The target was a bacterial CBS domain-containing protein.

Target sequence: MVPISEYAAVTVGTSLIDAVRVLERAQDAYTVSKYQHRAILVLSPEGQVVGKISQLRALKAIESDHEFGDEIDEMRKFNFSEDYIAQLRDKYRSRKKIIREDTLREAAAKKVEEFMQAPTPGEYVSEDCRLDTAIHKLVAGTHLSLLVTRDKEIVGILRISDVFAAVFHEMASLEY

Starting minibinder sequence: QEIRELSVKDHAKLLSSDAFMKSFVAFVKRHSVYNFDESVSEWLSENGLKSIEELNDSQKRDFYDFLFDRFLQ

Modelled complex:
Amino acid sequence: MVPISEYAAVTVGTSLIDAVRVLERAQDAYTVSKYQHRAILVLSPEGQVVGKISQLRALKAIESDHEFGDEIDEMRKFNFSEDYIAQLRDKYRSRKKIIREDTLREAAAKKVEEFMQAPTPGEYVSEDCRLDTAIHKLVAGTHLSLLVTRDKEIVGILRISDVFAAVFHEMASLEY
Amino acid sequence: QEIRELSVKDHAKLLSSDAFMKSFVAFVKRHSVYNFDESVSEWLSENGLKSIEELNDSQKRDFYDFLFDRFLQ
Repeated sequence: MVPISEYAAVTVGTSLIDAVRVLERAQDAYTVSKYQHRAILVLSPEGQVVGKISQLRALKAIESDHEFGDEIDEMRKFNFSEDYIAQLRDKYRSRKKIIREDTLREAAAKKVEEFMQAPTPGEYVSEDCRLDTAIHKLVAGTHLSLLVTRDKEIVGILRISDVFAAVFHEMASLEY
Repeated sequence: QEIRELSVKDHAKLLSSDAFMKSFVAFVKRHSVYNFDESVSEWLSENGLKSIEELNDSQKRDFYDFLFDRFLQ
């Protein structure tokens, strides 16, 4: 379990650009590891954890401002050829690779609550819960982490990697 | 005791202990074919450390992640 105090956080109403700055500083605080991409937390005004933001989630918020897919789907409904649709899609992707200043300015103003990853009810576990029950929640819900609670307050995050050390060590005591 | 029967809180305390970390390192080393000591030394050096005894609780979690990724896939 990673204590909540080890996570960087922003509040609801924070802009994408400010959240990216916080995320960048949080990544610089970690050592060289593939787990440098730890999410930041989104807090309500009351200090409750209401979501999280990864680098991928922030990039998706920028990308989703450019929709061309609905236009392509409509062209298929009118029996345009797949070759013609593919050519238009390639032209659009080429232009989209040039990020324009107005597009970035619009995305930078988005609020974190518009693109954050909000936890589902199945992603919470009490700190007093048995580890085997927590493992089942991770597996059954295909979750990479659970929010750990004490008296309805979030005190940490149980990552799937935290569980693996215990499971593999216990397996080492078995002979097959 | 069976680790799966621990509470989430007590499991977190277990992972923070030097005794469990050393036992887990011995387990991973026993099942590694090549380059275990060299890979660990390189990781420690990249993190500004000389030995696993210097790891704080946060660094222990990062070290477990490294061991899983490098040796237990």

All structures and binding effects described here were computed rather than measured.

## Mutant 1: E2Q and F24R

Together, E2Q and F24R were predicted to reduce affinity, and the starting design remained the baseline. Binder Glu2 had lain near the like-charged target Glu170, while Phe24, in the binder's second helix, had packed against target Ala165 and His169. The mutant could not be placed reliably on the target. Putting a charge on that largely nonpolar patch may have outweighed any relief of repulsion, although the mutations were not tested separately.

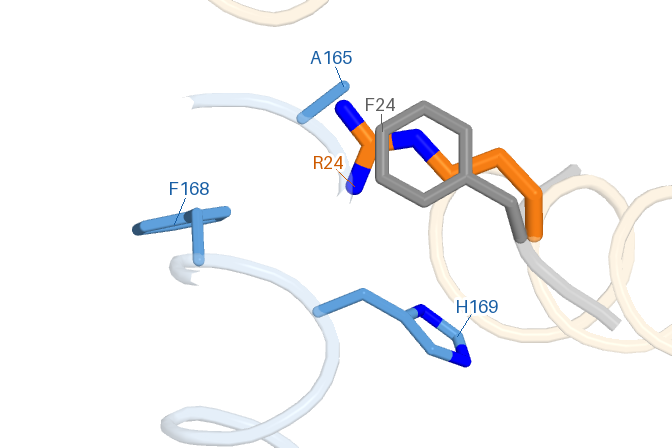
F24R beside target Ala165, Phe168 and His169, with the old side chain in gray, the new one in orange and target residues in blue. Each close-up shows one of several predicted models, with close polar atoms joined by dashes; a bond that most other predictions lack is treated as absent in the text.

## Mutant 2: A12Y and D62V

With A12Y and D62V, predicted affinity went sharply down, and the pair was discarded. Ala12, in the binder's first helix, had rested against target Met1, and Asp62, in its fourth, had formed a salt bridge with target Arg38. No dependable binding mode emerged. Valine cannot form that bridge and tyrosine may have crowded Met1, so either could have been responsible.

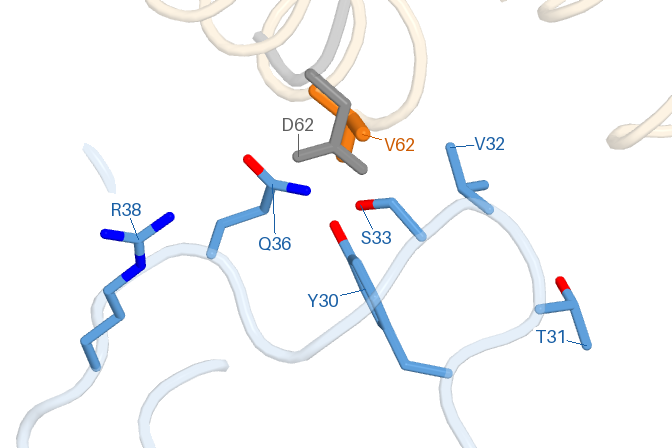
D62V with target Val32, Ser33, Gln36 and Arg38.

## Mutant 3: V8I

Following V8I, the modelled complex showed essentially unchanged binding, and valine was kept. Binder Val8, in the first helix, had formed backbone hydrogen bonds with target Glu127 and Cys129 and packed against both, as well as Val148 and Leu158. Isoleucine preserved the bonds and traded packing on Cys129 for target Met1, Val125 and Ala134. The bridge from binder Asp62 to target Arg38 disappeared, perhaps offsetting any gain.

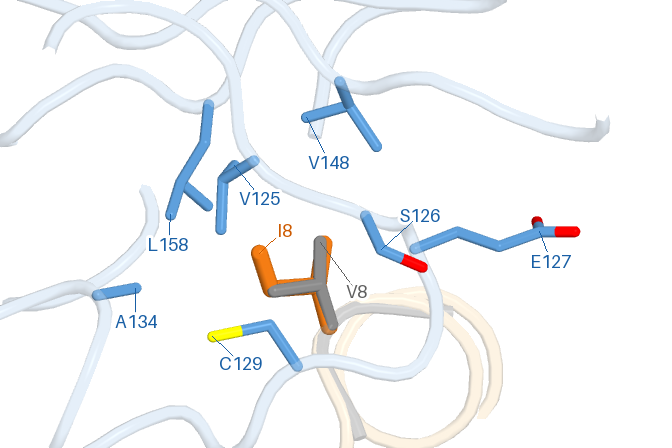
V8I among target Val125, Glu127, Cys129, Ala134, Val148 and Leu158.

## Mutant 4: V8T

Applied to the baseline, V8T was predicted to be strongly detrimental to binding and was rejected. The mutant's position on the target was uncertain. Threonine resembles valine in shape but replaces a methyl group with a hydroxyl, which probably suited the hydrophobic surface of target Val148 and Leu158 poorly.

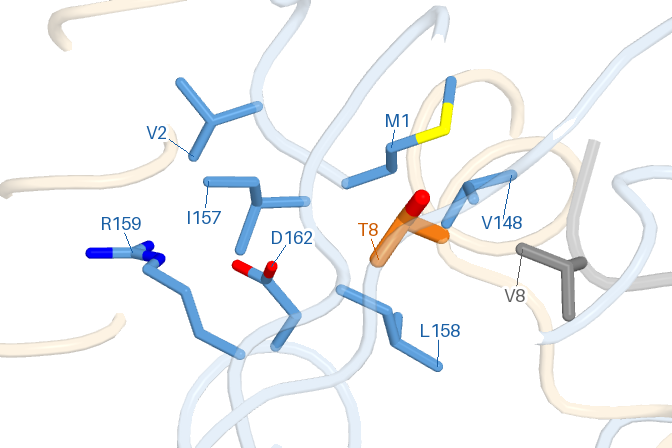
V8T laid onto the earlier design's pose, near target Val148, Ile157 and Leu158.

## Mutant 5: F24Y and F27E

Given F24Y and F27E, predicted binding rose, and this mutant became the baseline. Binder Tyr24 retained the phenylalanine's contacts with target Ala165 and His169 and added Phe168. Further along the second helix, Glu27 lay against target Phe168 and Ala172 as Phe27 had, while binder Phe68 lost its contact with Phe168. An aromatic ring was evidently dispensable at position 27, but the gain could not be assigned to either mutation.

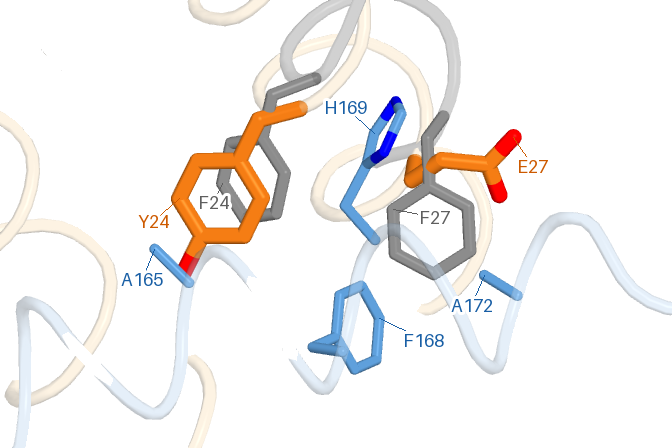
F24Y and F27E with target Ala165, Phe168, His169 and Ala172.

## Mutant 6: H11F

The prediction classed H11F as affinity-reducing, so the baseline stood. His11, in the binder's first helix, had packed against target Leu131 and Asp162 and hydrogen-bonded to the Asp162 backbone. Phenylalanine extended the packing to target Leu158, Val163 and Ala166 but could not supply the bond. The polar contact apparently mattered more than the added hydrophobic surface.

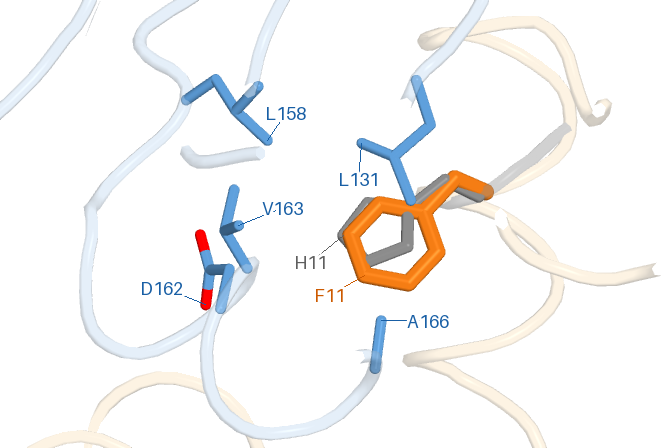
H11F among target Leu131, Leu158, Asp162, Val163 and Ala166.

## Mutant 7: H11Y

With H11Y, predicted affinity went up, and the mutation was carried forward. Binder Tyr11 kept the histidine's packing, added target Ala166, and hydrogen-bonded to the backbones of both Asp162 and Ala166. The contrast with phenylalanine suggested that this site rewarded a ring bearing a polar group. Elsewhere, binder Ser23 and Tyr24 lost contact with target His169, while binder Ile3, Arg4 and Tyr64 gained packing on target His169, Asp132 and Ala165, respectively.

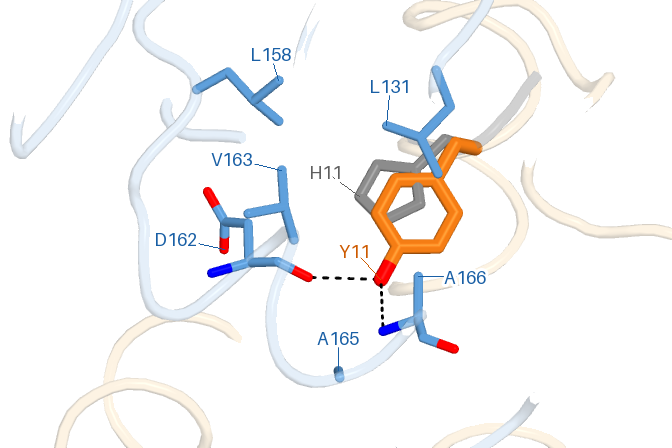
H11Y with target Leu131, Asp162 and Ala166.

## Mutant 8: R61E

Following R61E, the complex showed impaired predicted binding, and arginine was retained. Arg61, in the binder's fourth helix, had packed against target Val2 and Pro3 and formed a salt bridge with Glu6, despite lying near target Arg38. Glutamate bridged to target Arg159 instead and hydrogen-bonded to the Met1 backbone, but gave up Glu6 and Pro3 and approached the negatively charged Asp162. Those acidic neighbours probably made a positive side chain the better fit.

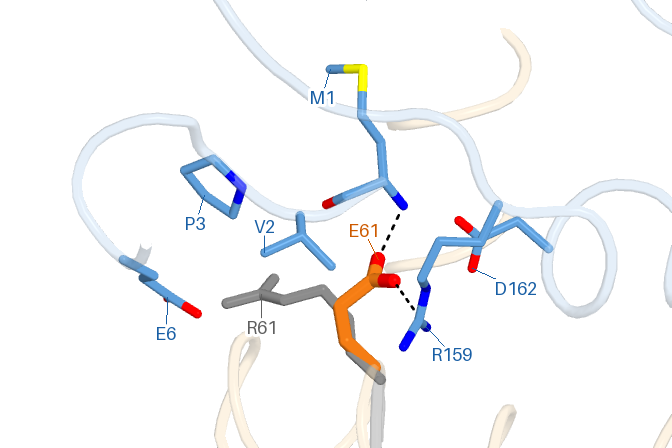
R61E with target Met1, Val2, Pro3, Glu6, Arg159 and Asp162.

## Mutant 9: A12N and D69Y

Applied together, A12N and D69Y were predicted to benefit binding, and both entered the baseline. Binder Asn12 still rested against target Met1, as alanine had, and added a hydrogen bond to its backbone. In the binder's fourth helix, Asp69 had only grazed target Gln36, whereas the larger Tyr69 packed against both Tyr35 and Gln36 in that loop. Either addition, or both, could explain the gain.

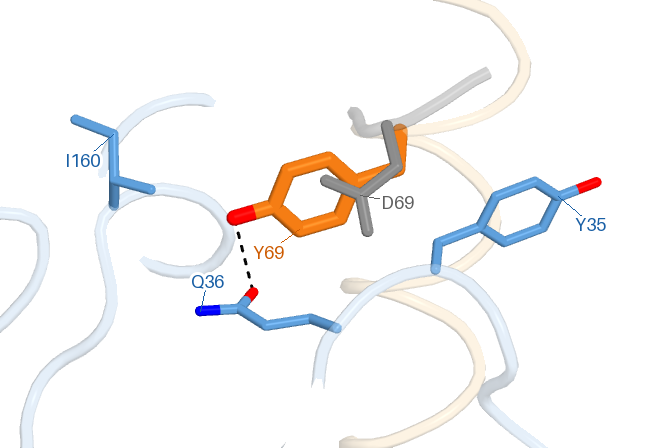
D69Y with target Tyr35, Gln36 and Ile160.

## Mutant 10: V8I and R70E

Given V8I and R70E, modelled binding dropped steeply, and neither was adopted. Binder Ile8 kept the valine's backbone bonds and added packing on target Val125 and Cys129. In the fourth helix, Arg70 had brushed target Tyr35, but Glu70 made no consistent contact. Although binder Tyr11 gained a hydrogen bond to target Glu170, binder Ile3 left target Ala166 and Arg4 lost its backbone bonds to target Leu131 and Asp132. This loosening of the binder's N-terminal loop may have underlain the decline.

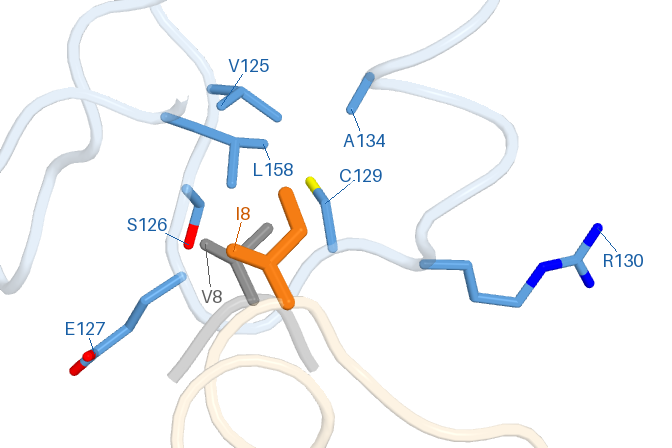
V8I with target Val125, Glu127, Cys129 and Leu158.

## Mutant 11: N47E and D65E

The combination of N47E and D65E was computed to be affinity-neutral and was set aside. In the binder's third helix, Glu47 hydrogen-bonded to target Thr31, where asparagine had made no lasting contact. In the fourth, Glu65 preserved the aspartate's salt bridge to target Arg159 and touched Gln36, but lost the hydrogen bond to Ser161. The gains and losses may have cancelled.

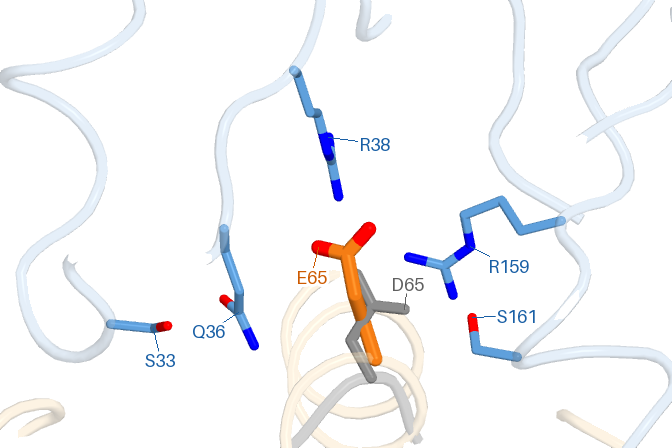
D65E with target Gln36, Arg38, Arg159 and Ser161.

## Mutant 12: S7H and F20L

With S7H and F20L, predicted affinity went far down, leaving the baseline unchanged. Ser7, in the binder's N-terminal loop, had lain against target Asp128, and Phe20, in the second helix, had covered target Ala165 and His169. The mutant yielded no trustworthy arrangement of the complex. Added bulk in the loop and loss of the aromatic ring were both plausible causes.

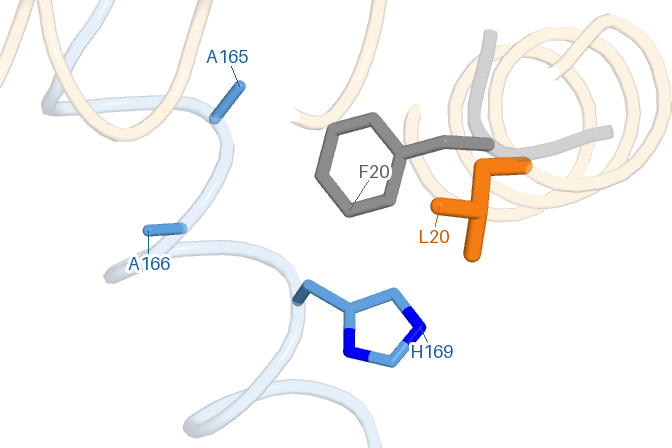
F20L laid onto the earlier design's pose, beside target Ala165, Ala166 and His169.

## Mutant 13: V8I

Following V8I alone, the current baseline showed severely impaired binding in the prediction, and valine was again kept. As in mutant 10, binder Ile8 gained target Val125 and Cys129, while binder Ile3 lost target Ala166 and Arg4 lost its backbone bonds. V8I was thus sufficient for a large predicted loss without R70E. Since it had been tolerated in the starting design, the intervening mutations may have left less room for an extra carbon.

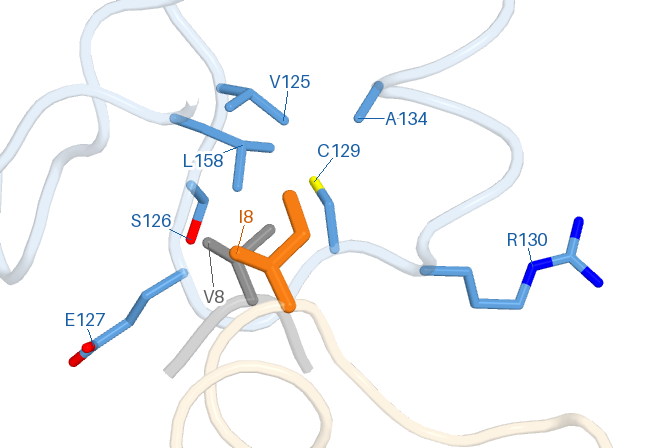
V8I with target Val125, Glu127, Cys129, Ala134 and Leu158.

## Mutant 14: F20M and E27R

Applied to the baseline, F20M and E27R were predicted to be highly detrimental to binding and were dropped. Binder Met20 still touched target His169 but, unlike phenylalanine, missed Ala165. Binder Arg27 kept the glutamate's contacts with target Phe168 and Ala172 while reversing its charge. The binder's N-terminal loop again lost its backbone bonds through Arg4, a distant effect that the local contacts did not explain.

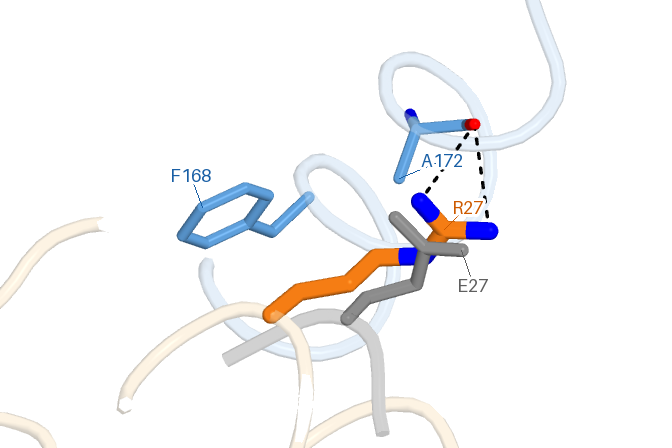
E27R with target Phe168 and Ala172.

## Mutant 15: F68Y

Given F68Y, predicted binding stayed level, and phenylalanine was retained. In the binder's fourth helix, both rings packed against target Ile160, Ser161 and Phe164. The added hydroxyl found no hydrogen-bonding partner on the target, which probably explained why it made little difference.

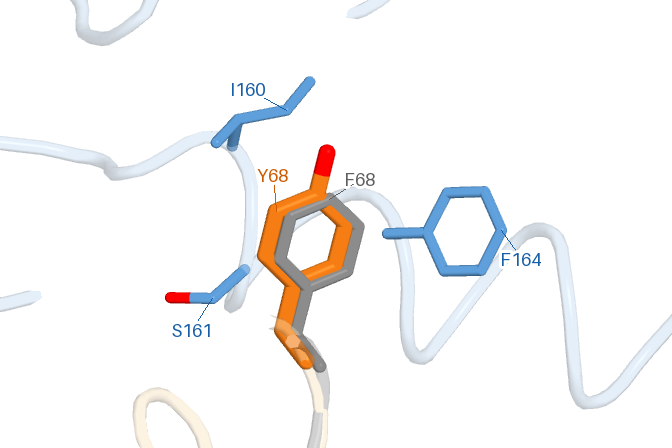
F68Y with target Ile160, Ser161 and Phe164.

## Mutant 16: R70E

On its own, R70E was predicted to be affinity-neutral and was not carried forward. Binder Glu70 packed against and hydrogen-bonded to target Tyr35, which arginine had scarcely reached, and binder Phe66 also came into contact with it. These peripheral additions apparently contributed little.

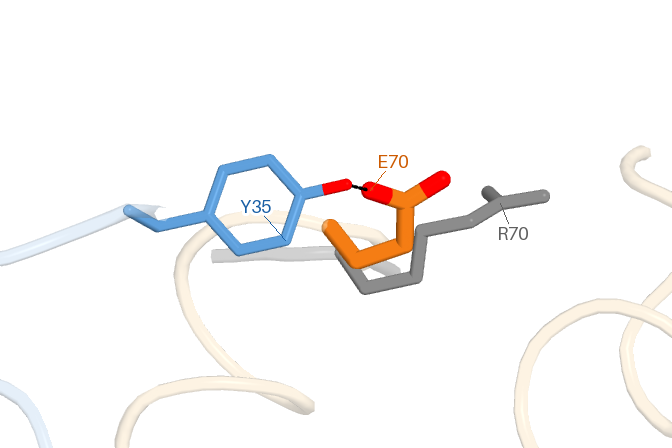
R70E beside target Tyr35.

## Mutant 17: I3P and W43F

With I3P and W43F, predicted affinity went markedly down, and the pair was rejected. Binder Ile3 had packed against target Ala166 and His169, and Trp43, in the third helix, against target Val32; neither smaller replacement held a steady contact. Binder Arg4 also lost its backbone bonds and its packing on target Ile135. Proline may have distorted the loop, although its effect was not isolated.

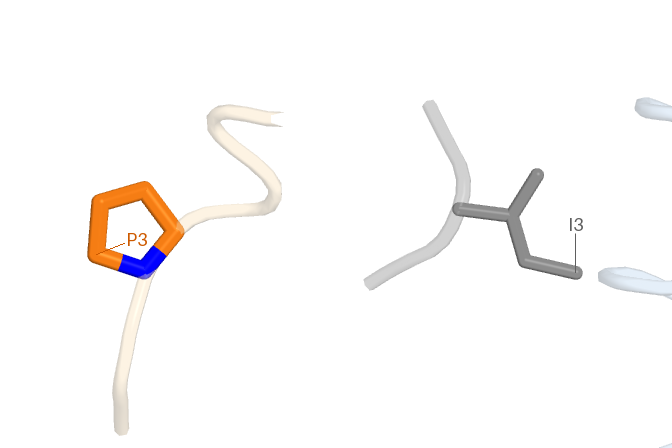
I3P with the old binder laid onto the new pose, where no target residue is close enough to be drawn.

## The final design and the target's preferences

The best design was mutant 9, which carried H11Y, A12N, F24Y, F27E and D69Y. It was predicted to bind far better than the starting design, with a confidently modelled interface.

Final sequence: QEIRELSVKDYNKLLSSDAFMKSYVAEVKRHSVYNFDESVSEWLSENGLKSIEELNDSQKRDFYDFLFYRFLQ

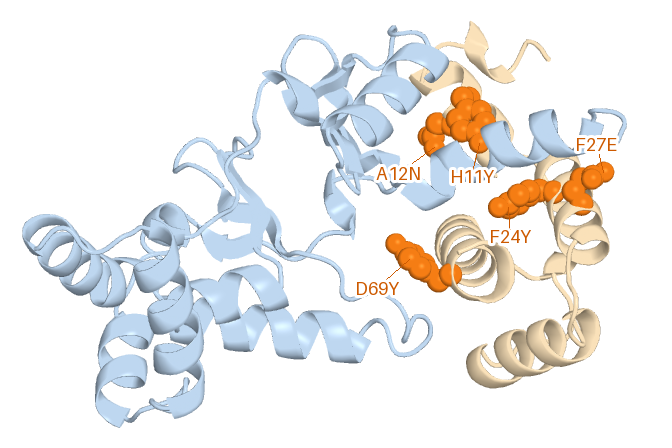
The final complex, with the target in pale blue, the binder in pale orange and side chains differing from the start as orange spheres.

The predictions favored a binder whose N-terminal segment lay closely along the target, with backbone hydrogen bonds from Arg4, Leu6, Val8 and Lys9 to target Glu127, Cys129, Leu131 and Asp132. Binder position 8 called for a compact hydrophobic side chain, since threonine fared badly and isoleucine depended on the background. Position 11 favored a ring able to hydrogen-bond to the target backbone, with tyrosine ahead of histidine and phenylalanine last.

Along the target helix from Ile160 to Ala172, the favored design placed aromatic residues at binder positions 20, 24 and 68, with either phenylalanine or tyrosine serving at 68. It paired binder Arg61 with target Glu6, and binder Asp62 and Asp65 with target Arg38 and Arg159. Binder Tyr24 with Glu27, and Asn12 with Tyr69, were supported only as pairs.

The predictions argued against reversing the charge at binder position 61 and, less certainly because other mutations accompanied them, against removing the rings at 20 and 24 or the acid at 62, or placing proline at 3. Above all, they favored keeping the binder's N-terminal backbone bonds, because additional contacts elsewhere never made up for their loss.